The binder covers a surface of β-strands and neighboring loops on a bacterial GIY-YIG domain-containing protein, where exposed backbone and hydrophobic side chains lie among charged residues. All structures and binding outcomes here are computational predictions, and none has been measured.

Target: MIEPQAAIWEGGSGKQYKYWVYPLPHHFPSQLGNYIFAKTEGTQCLAVYIGEGDLEDRVSNHHRADCIRSKGATHIHARKNEDDRARKAEESDLLDGNPEAYEPTGCNVKPGG

Starting binder: QSPRAAAIERLSAADLDRLSQEVGRPLFEWLRRRSGATRKRAGILFTPADAREFFRENPAQFERQLAHLQ

Here is the predicted structure of the unmutated complex.
């Protein structure tokens, strides 16, 4: 029996967030949440793209899909969250704590260049 | 074995997932130490078995999380 996997991520604030981990490709039903495309080094995961939105749309048809593939993402981490303000705050906190998600290392685009 | 230790061993994967949901930094730092993680900014993978071992070593955290389920 395969045990489900999870990951803990730390934001710039020092807050921890638990995400469920799925190998790519993965299909979510339409639901709002936070997500992280990631690649694995042993038990550590490196963020390739950090975002929020409708998980079905964002995971199946991402506008940065070519970059995400080229940077070697192997898994999608996700958690459901229907609170718009909380989702956006979590995304911002995780980007602050995981700046390698921005180009050139990852695929997030920095605001204002 | 103590009643608490027996209770930890009987937890299902779903129980462990619920109990680990809100532990936060103590679990994160424990996982980093056990895995030998070298990167400061990385997510850390874990399984229900890892969460069970965490509670074995940190029974006060187990009791704290049990209180949250009630």
């Amino acid at each position: 029996m395969i045990e489900p996997q999870a990951a803990i991520w730390e934001g710039g604030s020092g807050k921890q967030y638990k995400y469920w981990v799925y190998p790519l490709p993965h299909h979510f039903p339409s639901q709002l949440g936070n997500y992280i495309f990631a690649k694995t080094e042993g038990t550590q995961c490196l963020a390739v793209y950090i975002g929020e939105g409708d998980l079905e749309d964002r995971v199946s048809n991402h506008h940065r899909a070519d970059c995400i593939r080229s940077k070697g993402a192997t898994h999608i981490h996700a958690r459901k969250n229907e609170d718009d303000r909380a989702r956006k705050a979590e995304e911002s906190d995780l980007l602050d704590g995981n700046p390698e998600a921005y180009e050139p290392t990852g695929c997030n685009v920095k605001p204002g260049g | 074995q103590s009643p608490r230790a027996a209770a930890i061993e009987r937890l299902s994967a779903a129980d462990l997932d619920r109990l680990s949901q809100e532990v936060g930094r103590p679990l994160f730092e424990w996982l980093r130490r056990r895995s030998g993680a070298t990167r400061k900014r990385a997510g850390i993978l874990f399984t229900p078995a890892d969460a069970r071992e965490f509670f074995r070593e940190n029974p006060a955290q187990f009791e704290r999380q049990l209180a949250h389920l009630q």

Each step makes swaps in the working design, the best binder so far, and is compared with it.

## Step 1: Helix 3 and the loop

F28K/L31I/R39F is inferior by the score. In helix 3, Lys28 gains a salt bridge to target Glu10 but gives up phenylalanine's packing on Gln16, while Ile31 makes no steady contact. In the following loop, Phe39 still lies against target Glu41 but cannot form arginine's salt bridge. Any of these swaps could be responsible.

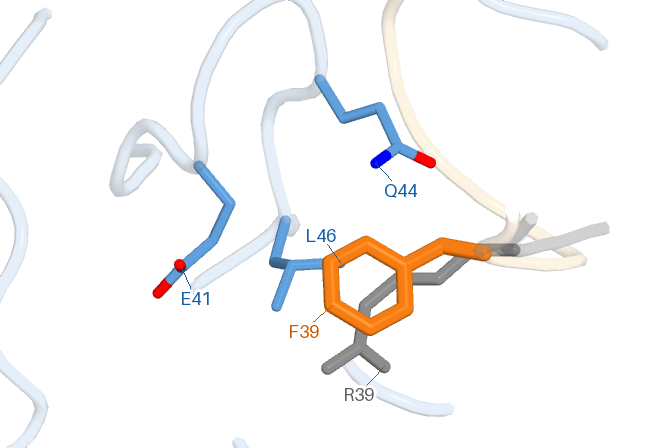
R39F beside target Glu41, Gln44 and Leu46, with the old side chain gray, the new one orange and target residues blue. Throughout, dashed lines are the polar contacts of just the one model drawn; the text counts only contacts that most of the models share.

## Step 2: Aliphatic side chains

L31A/R39I/L45I is disfavored by the calculation. Ile45, in the binder's strand, keeps leucine's contacts with target Val21, Thr43 and Cys45, and Ala31 has no steady partner. Ile39 forfeits the Glu41 salt bridge, and binder Phe46 loses its packing on target Ala6 and Ala7. Those losses may explain the decline.

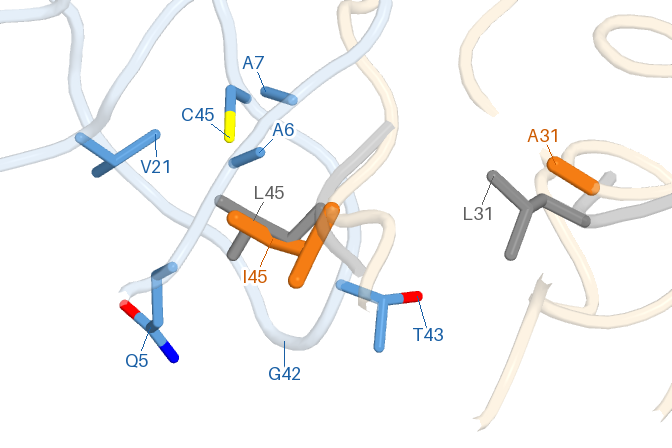
L45I and L31A with target residues including Val21, Thr43 and Cys45.

## Step 3: A larger ring

F28W leaves the score about level and is not kept. Tryptophan preserves the packing on target Ile8, Glu10 and Gln16 and also reaches Trp9. The patch apparently accepts a larger ring without rewarding it.

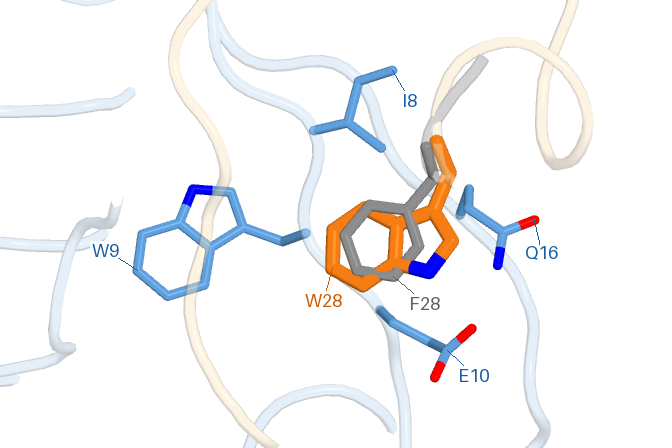
F28W with target Ile8, Trp9, Glu10 and Gln16.

## Step 4: Three helices

D17E/G24R/R64L is superior by the score and becomes the working design. The longer Glu17, in helix 2, adds packing on target Lys18. In helix 3, Arg24 replaces a glycine that only grazed the target, hydrogen-bonding to the Gln16 backbone and lying against Gln16 and Tyr17. Leu64, in helix 5, has no steady contact. The added reach plausibly outweighs the salt bridges lost by binder Arg25 and Arg41, though no swap is isolated.

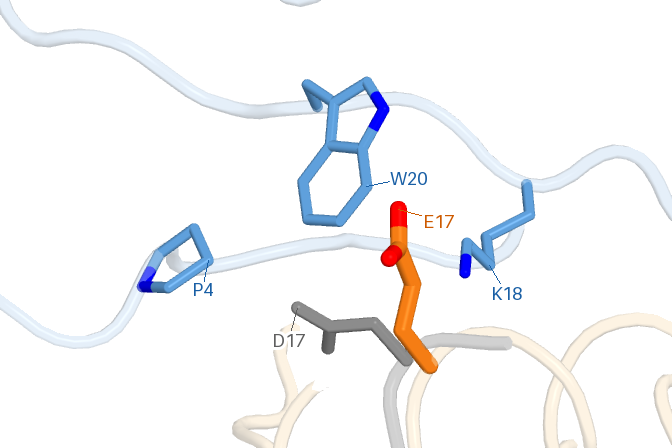
D17E with target Pro4, Lys18 and Trp20.

## Step 5: Helix 3 and the strand

R24M/F28Y/G43L is strongly disfavored, and no reliable complex is predicted. Methionine lacks arginine's hydrogen-bonding group, and tyrosine adds a hydroxyl to the packing ring. Binder Gly43 had paired its backbone with target Cys45, and a leucine there may crowd the strands apart.

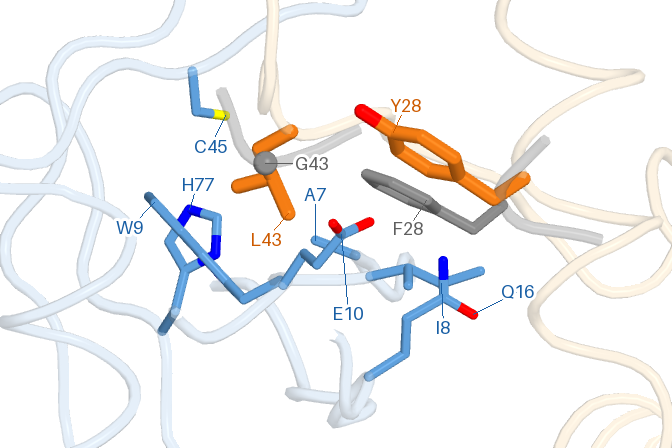
G43L and F28Y with target residues including Ile8, Glu10 and Cys45.

## Step 6: Around the strand's start

A13S/T38Q/G43Y is far inferior by the score, again without a dependable binding pose. Binder Ala13 had no steady contact, and the loop's Thr38 only brushed target Gln44. Bulk in place of Gly43, shared with the previous step, is the likeliest cause, though it is never tested alone.

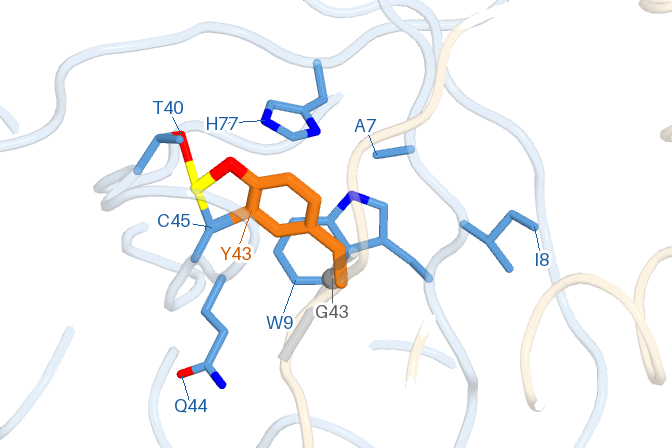
G43Y with target residues including Trp9, Cys45 and His77.

## Step 7: Trimming the loop

R41A is neither favored nor disfavored, so the binder retains Arg41. Its long side chain rests on target Pro99 and Glu100, whereas alanine touches Asn98. The arginine's contacts seem dispensable.

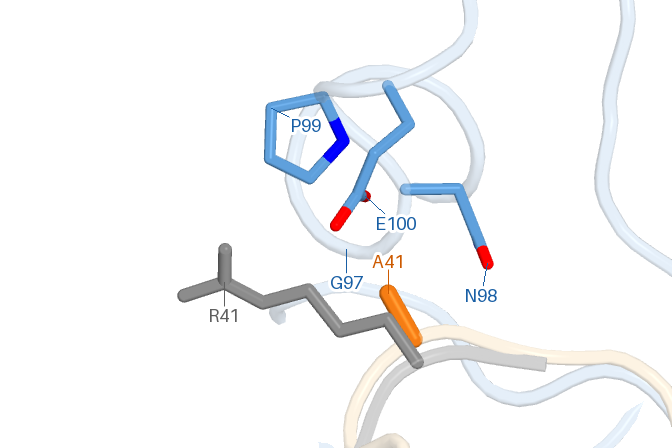
R41A with target Asn98, Pro99 and Glu100.

## Step 8: Rearranging charge

With R25T/F28K/R39T, the design is much inferior by the score. Thr25 loses the hydrogen bond to target Gly14's backbone, and Lys28 again trades aromatic packing for a Glu10 salt bridge. The short Thr39 keeps its backbone bond to target Gln44 but reaches neither Glu41 nor Leu46. The new charge pair apparently cannot offset these losses.

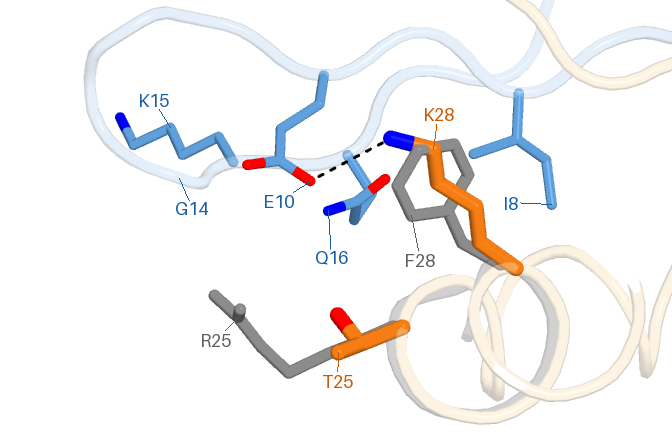
F28K and R25T with target residues including Glu10, Gly14 and Gln16.

## Step 9: Polar side chains

R41H/I44T/F46S is heavily disfavored by the calculation. His41 gains a hydrogen bond to target Glu100, and Thr44 and Ser46 maintain the strand's backbone pairing. Serine, however, loses the ring's packing on target Ala6, Ala7 and Lys18, and binder Leu45 leaves Val21. This suggests that strand pairing needs hydrophobic cover.

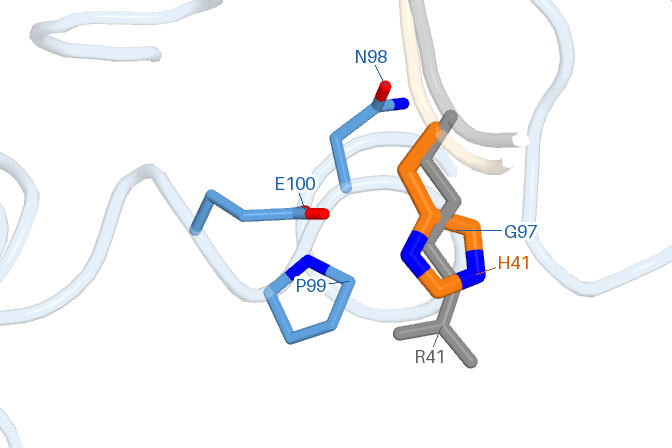
R41H with target Gly97, Asn98, Pro99 and Glu100.

## Step 10: Removing a side chain

R25G makes no real difference to the score and is set aside. Glycine drops the bond to target Gly14 and most contact with Gln16. With binder Arg24 present, Arg25 appears to add little, so its loss alone probably does not explain step 8.

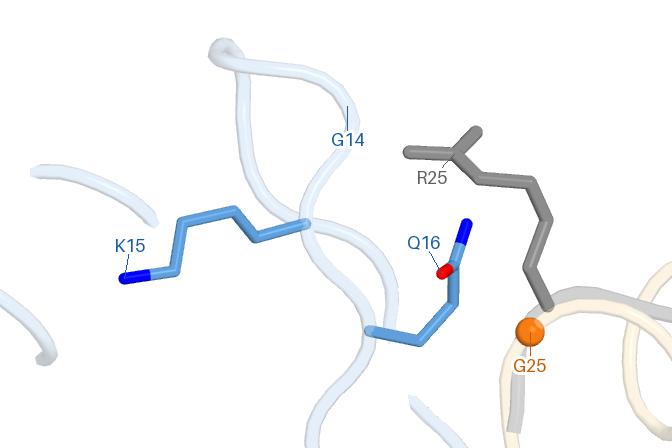
R25G with target Gly14, Lys15 and Gln16.

## Step 11: The interface margin

L31F is far inferior by the score. Leucine only skims target Ile8, and phenylalanine makes no steady contact, so the contacts do not explain the drop. The ring might disturb the binder's own packing.

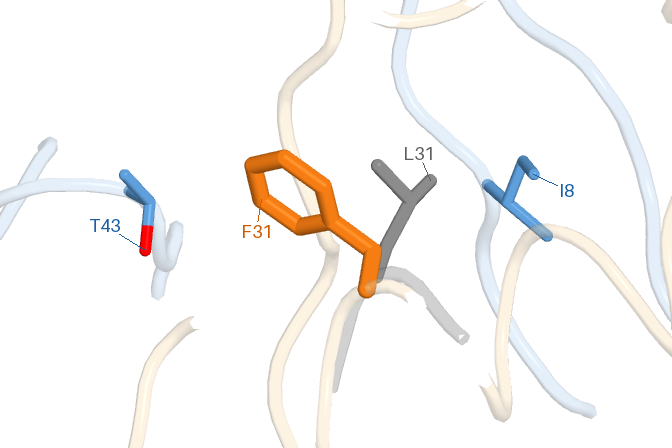
L31F with target Ile8 and Thr43.

## Step 12: Within helix 2

The swap R18N is favored by the calculation and carried forward. Neither side chain steadily touches the target, but helix 2 seems to resettle. Binder Ala13 meets target Pro4, while binder Leu16 takes over from Glu17 in packing on Trp20 and bonding through its backbone to target Lys18. The benefit is presumably indirect.

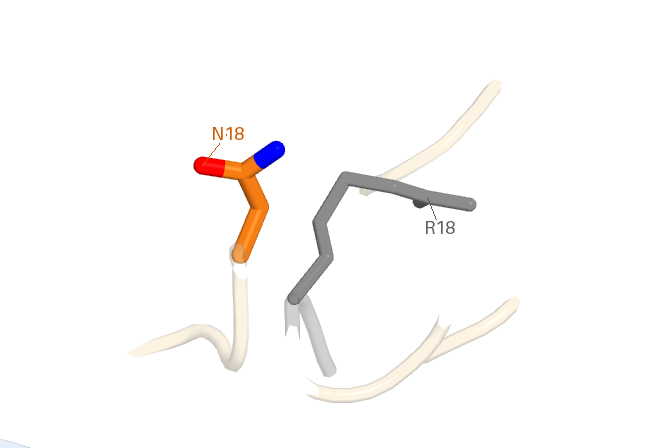
R18N, with the old binder laid onto the new pose and no target residue near enough to draw.

## Step 13: Redistributing bulk

L31W/R39V/F46V is strongly disfavored, yielding no trustworthy pose. It puts another ring at binder position 31, removes the charge that paired with target Glu41, and shrinks the side chain covering Ala6 through Ile8. Each echoes an earlier setback, so the cause cannot be assigned.

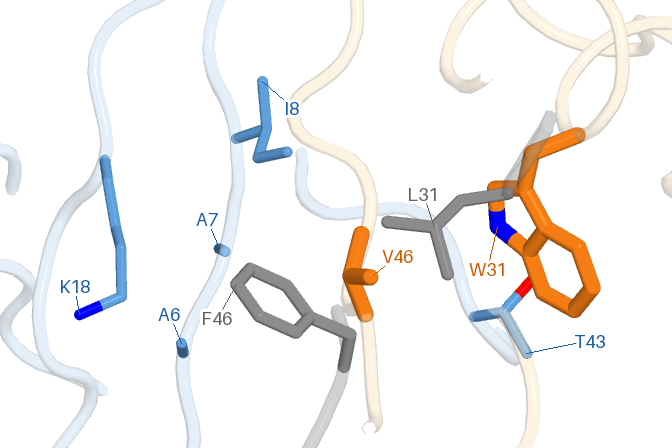
F46V and L31W with target Ala6, Ala7, Ile8, Lys18 and Thr43.

## Step 14: Neighboring arginines

R24Q/R25F/A37V proves much inferior by the score. Gln24 keeps the hydrogen bond to target Gln16's backbone but loses the packing on Gln16 and Tyr17. Phe25 still contacts Gln16, and the loop's Val37 still rests on target Gln44. Binder Leu16 also leaves Trp20. Reduced packing along these strands may be the cost.

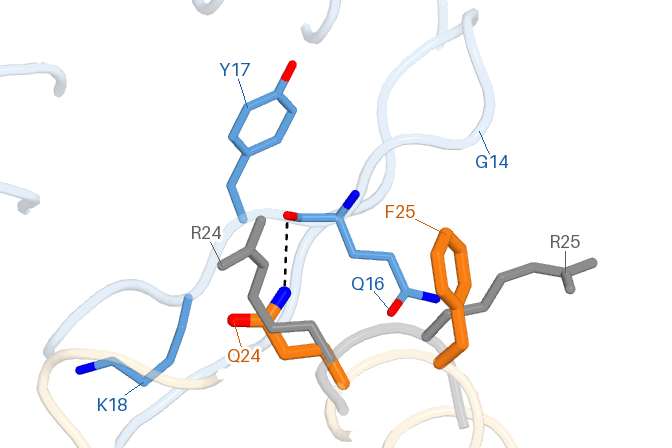
R24Q and R25F with target Gly14, Gln16, Tyr17 and Lys18.

## Step 15: Loop, helix and strand

L11F/P26A/I44M is superior by the score and becomes the working design. Met44 preserves backbone pairing with target Ile8 and packing on Gln44. Phe11, in a loop, and Ala26 make no steady contact, though removing proline may stabilize helix 3. Binder Glu17 now forms a salt bridge with target Lys18 and returns to Trp20. The credit belongs to the set.

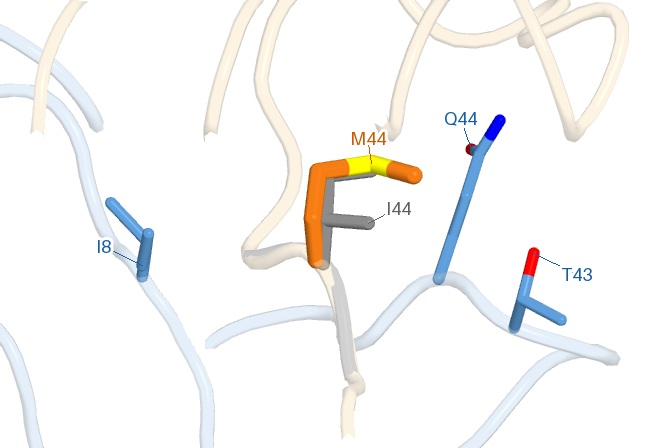
I44M with target Ile8, Thr43 and Gln44.

## Step 16: Larger hydrophobic groups

R25Y/F46W/P48L is sharply disfavored by the calculation. Tyr25 and Trp46 keep their predecessors' partners. In helix 4, Leu48 gains a backbone bond to target Glu3 but loses Pro4, and binder Arg52 loses its Glu3 salt bridge. Replacing proline may reposition this helix, although tryptophan could also fit poorly.

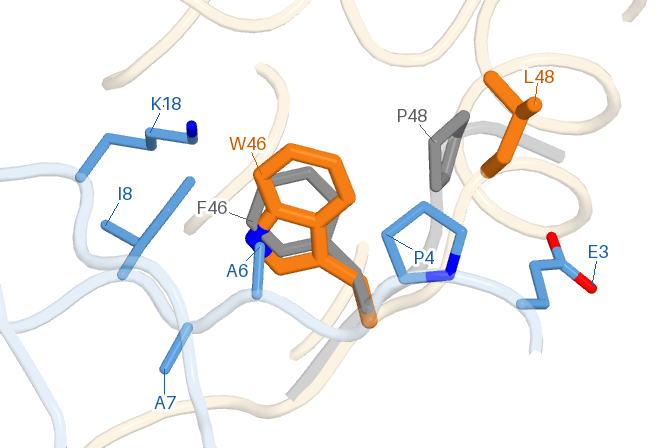
F46W and P48L with target residues including Glu3, Pro4 and Ile8.

## Step 17: Along helix 3

Q21M/R25E/L31K is far inferior by the score. Met21 loses glutamine's hydrogen bond to target Gln16 and its packing on Lys15. Glu25 stays against Gln16 and Lys31 reaches target Thr43, but binder Arg24 leaves Tyr17 and Phe28 leaves Glu10. Helix 3 may sit less well as a whole.

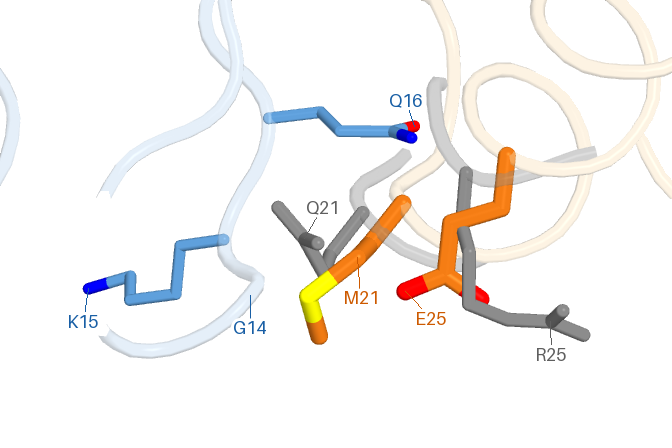
Q21M and R25E with target Gly14, Lys15 and Gln16.

## What the target asks of a binder

The best design comes from step 15 and carries L11F/D17E/R18N/G24R/P26A/I44M/R64L. It is far superior to the start by the score, with a confidently predicted interface.

Final binder: QSPRAAAIERFSAADLENLSQEVRRALFEWLRRRSGATRKRAGMLFTPADAREFFRENPAQFELQLAHLQ

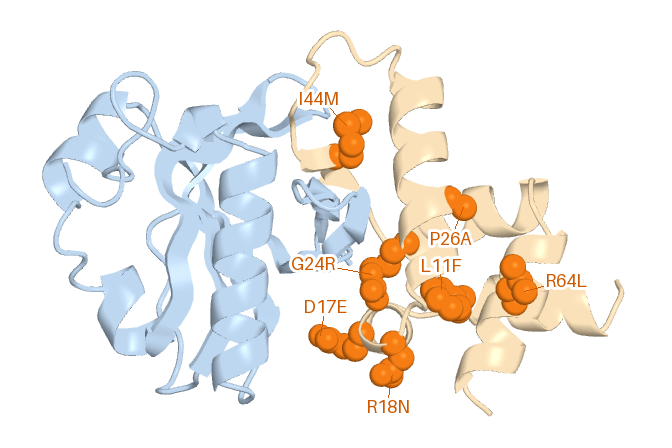
The final complex, with the target pale blue, the binder pale orange and side chains that differ from the start as orange spheres.

The predictions favor a binder strand, positions 43 to 46, that pairs its backbone with target Ala6, Ile8, Thr43 and Cys45. It appears to need tiny Gly43 followed by hydrophobic side chains: isoleucine or methionine at 44, Leu45 and Phe46.

Around that strand, the favored binder places an aromatic ring at 28 over target Ile8, Glu10 and Gln16. Its Gln21 and Arg24 offer hydrogen bonds and packing around target Gln16. Its Glu17, Arg39 and Arg52 complement target Lys18, Glu41 and Glu3, respectively, and Pro48 rests on target Pro4. Much of this rests on combined swaps.

Binder positions 25 and 41 each tolerate a small residue, while 18 and 31 matter despite little direct contact, with asparagine and leucine preferred. The calculations argue against bulk at 43, a ring at 31, shrinking Phe46, and giving up aromatic packing for a salt bridge.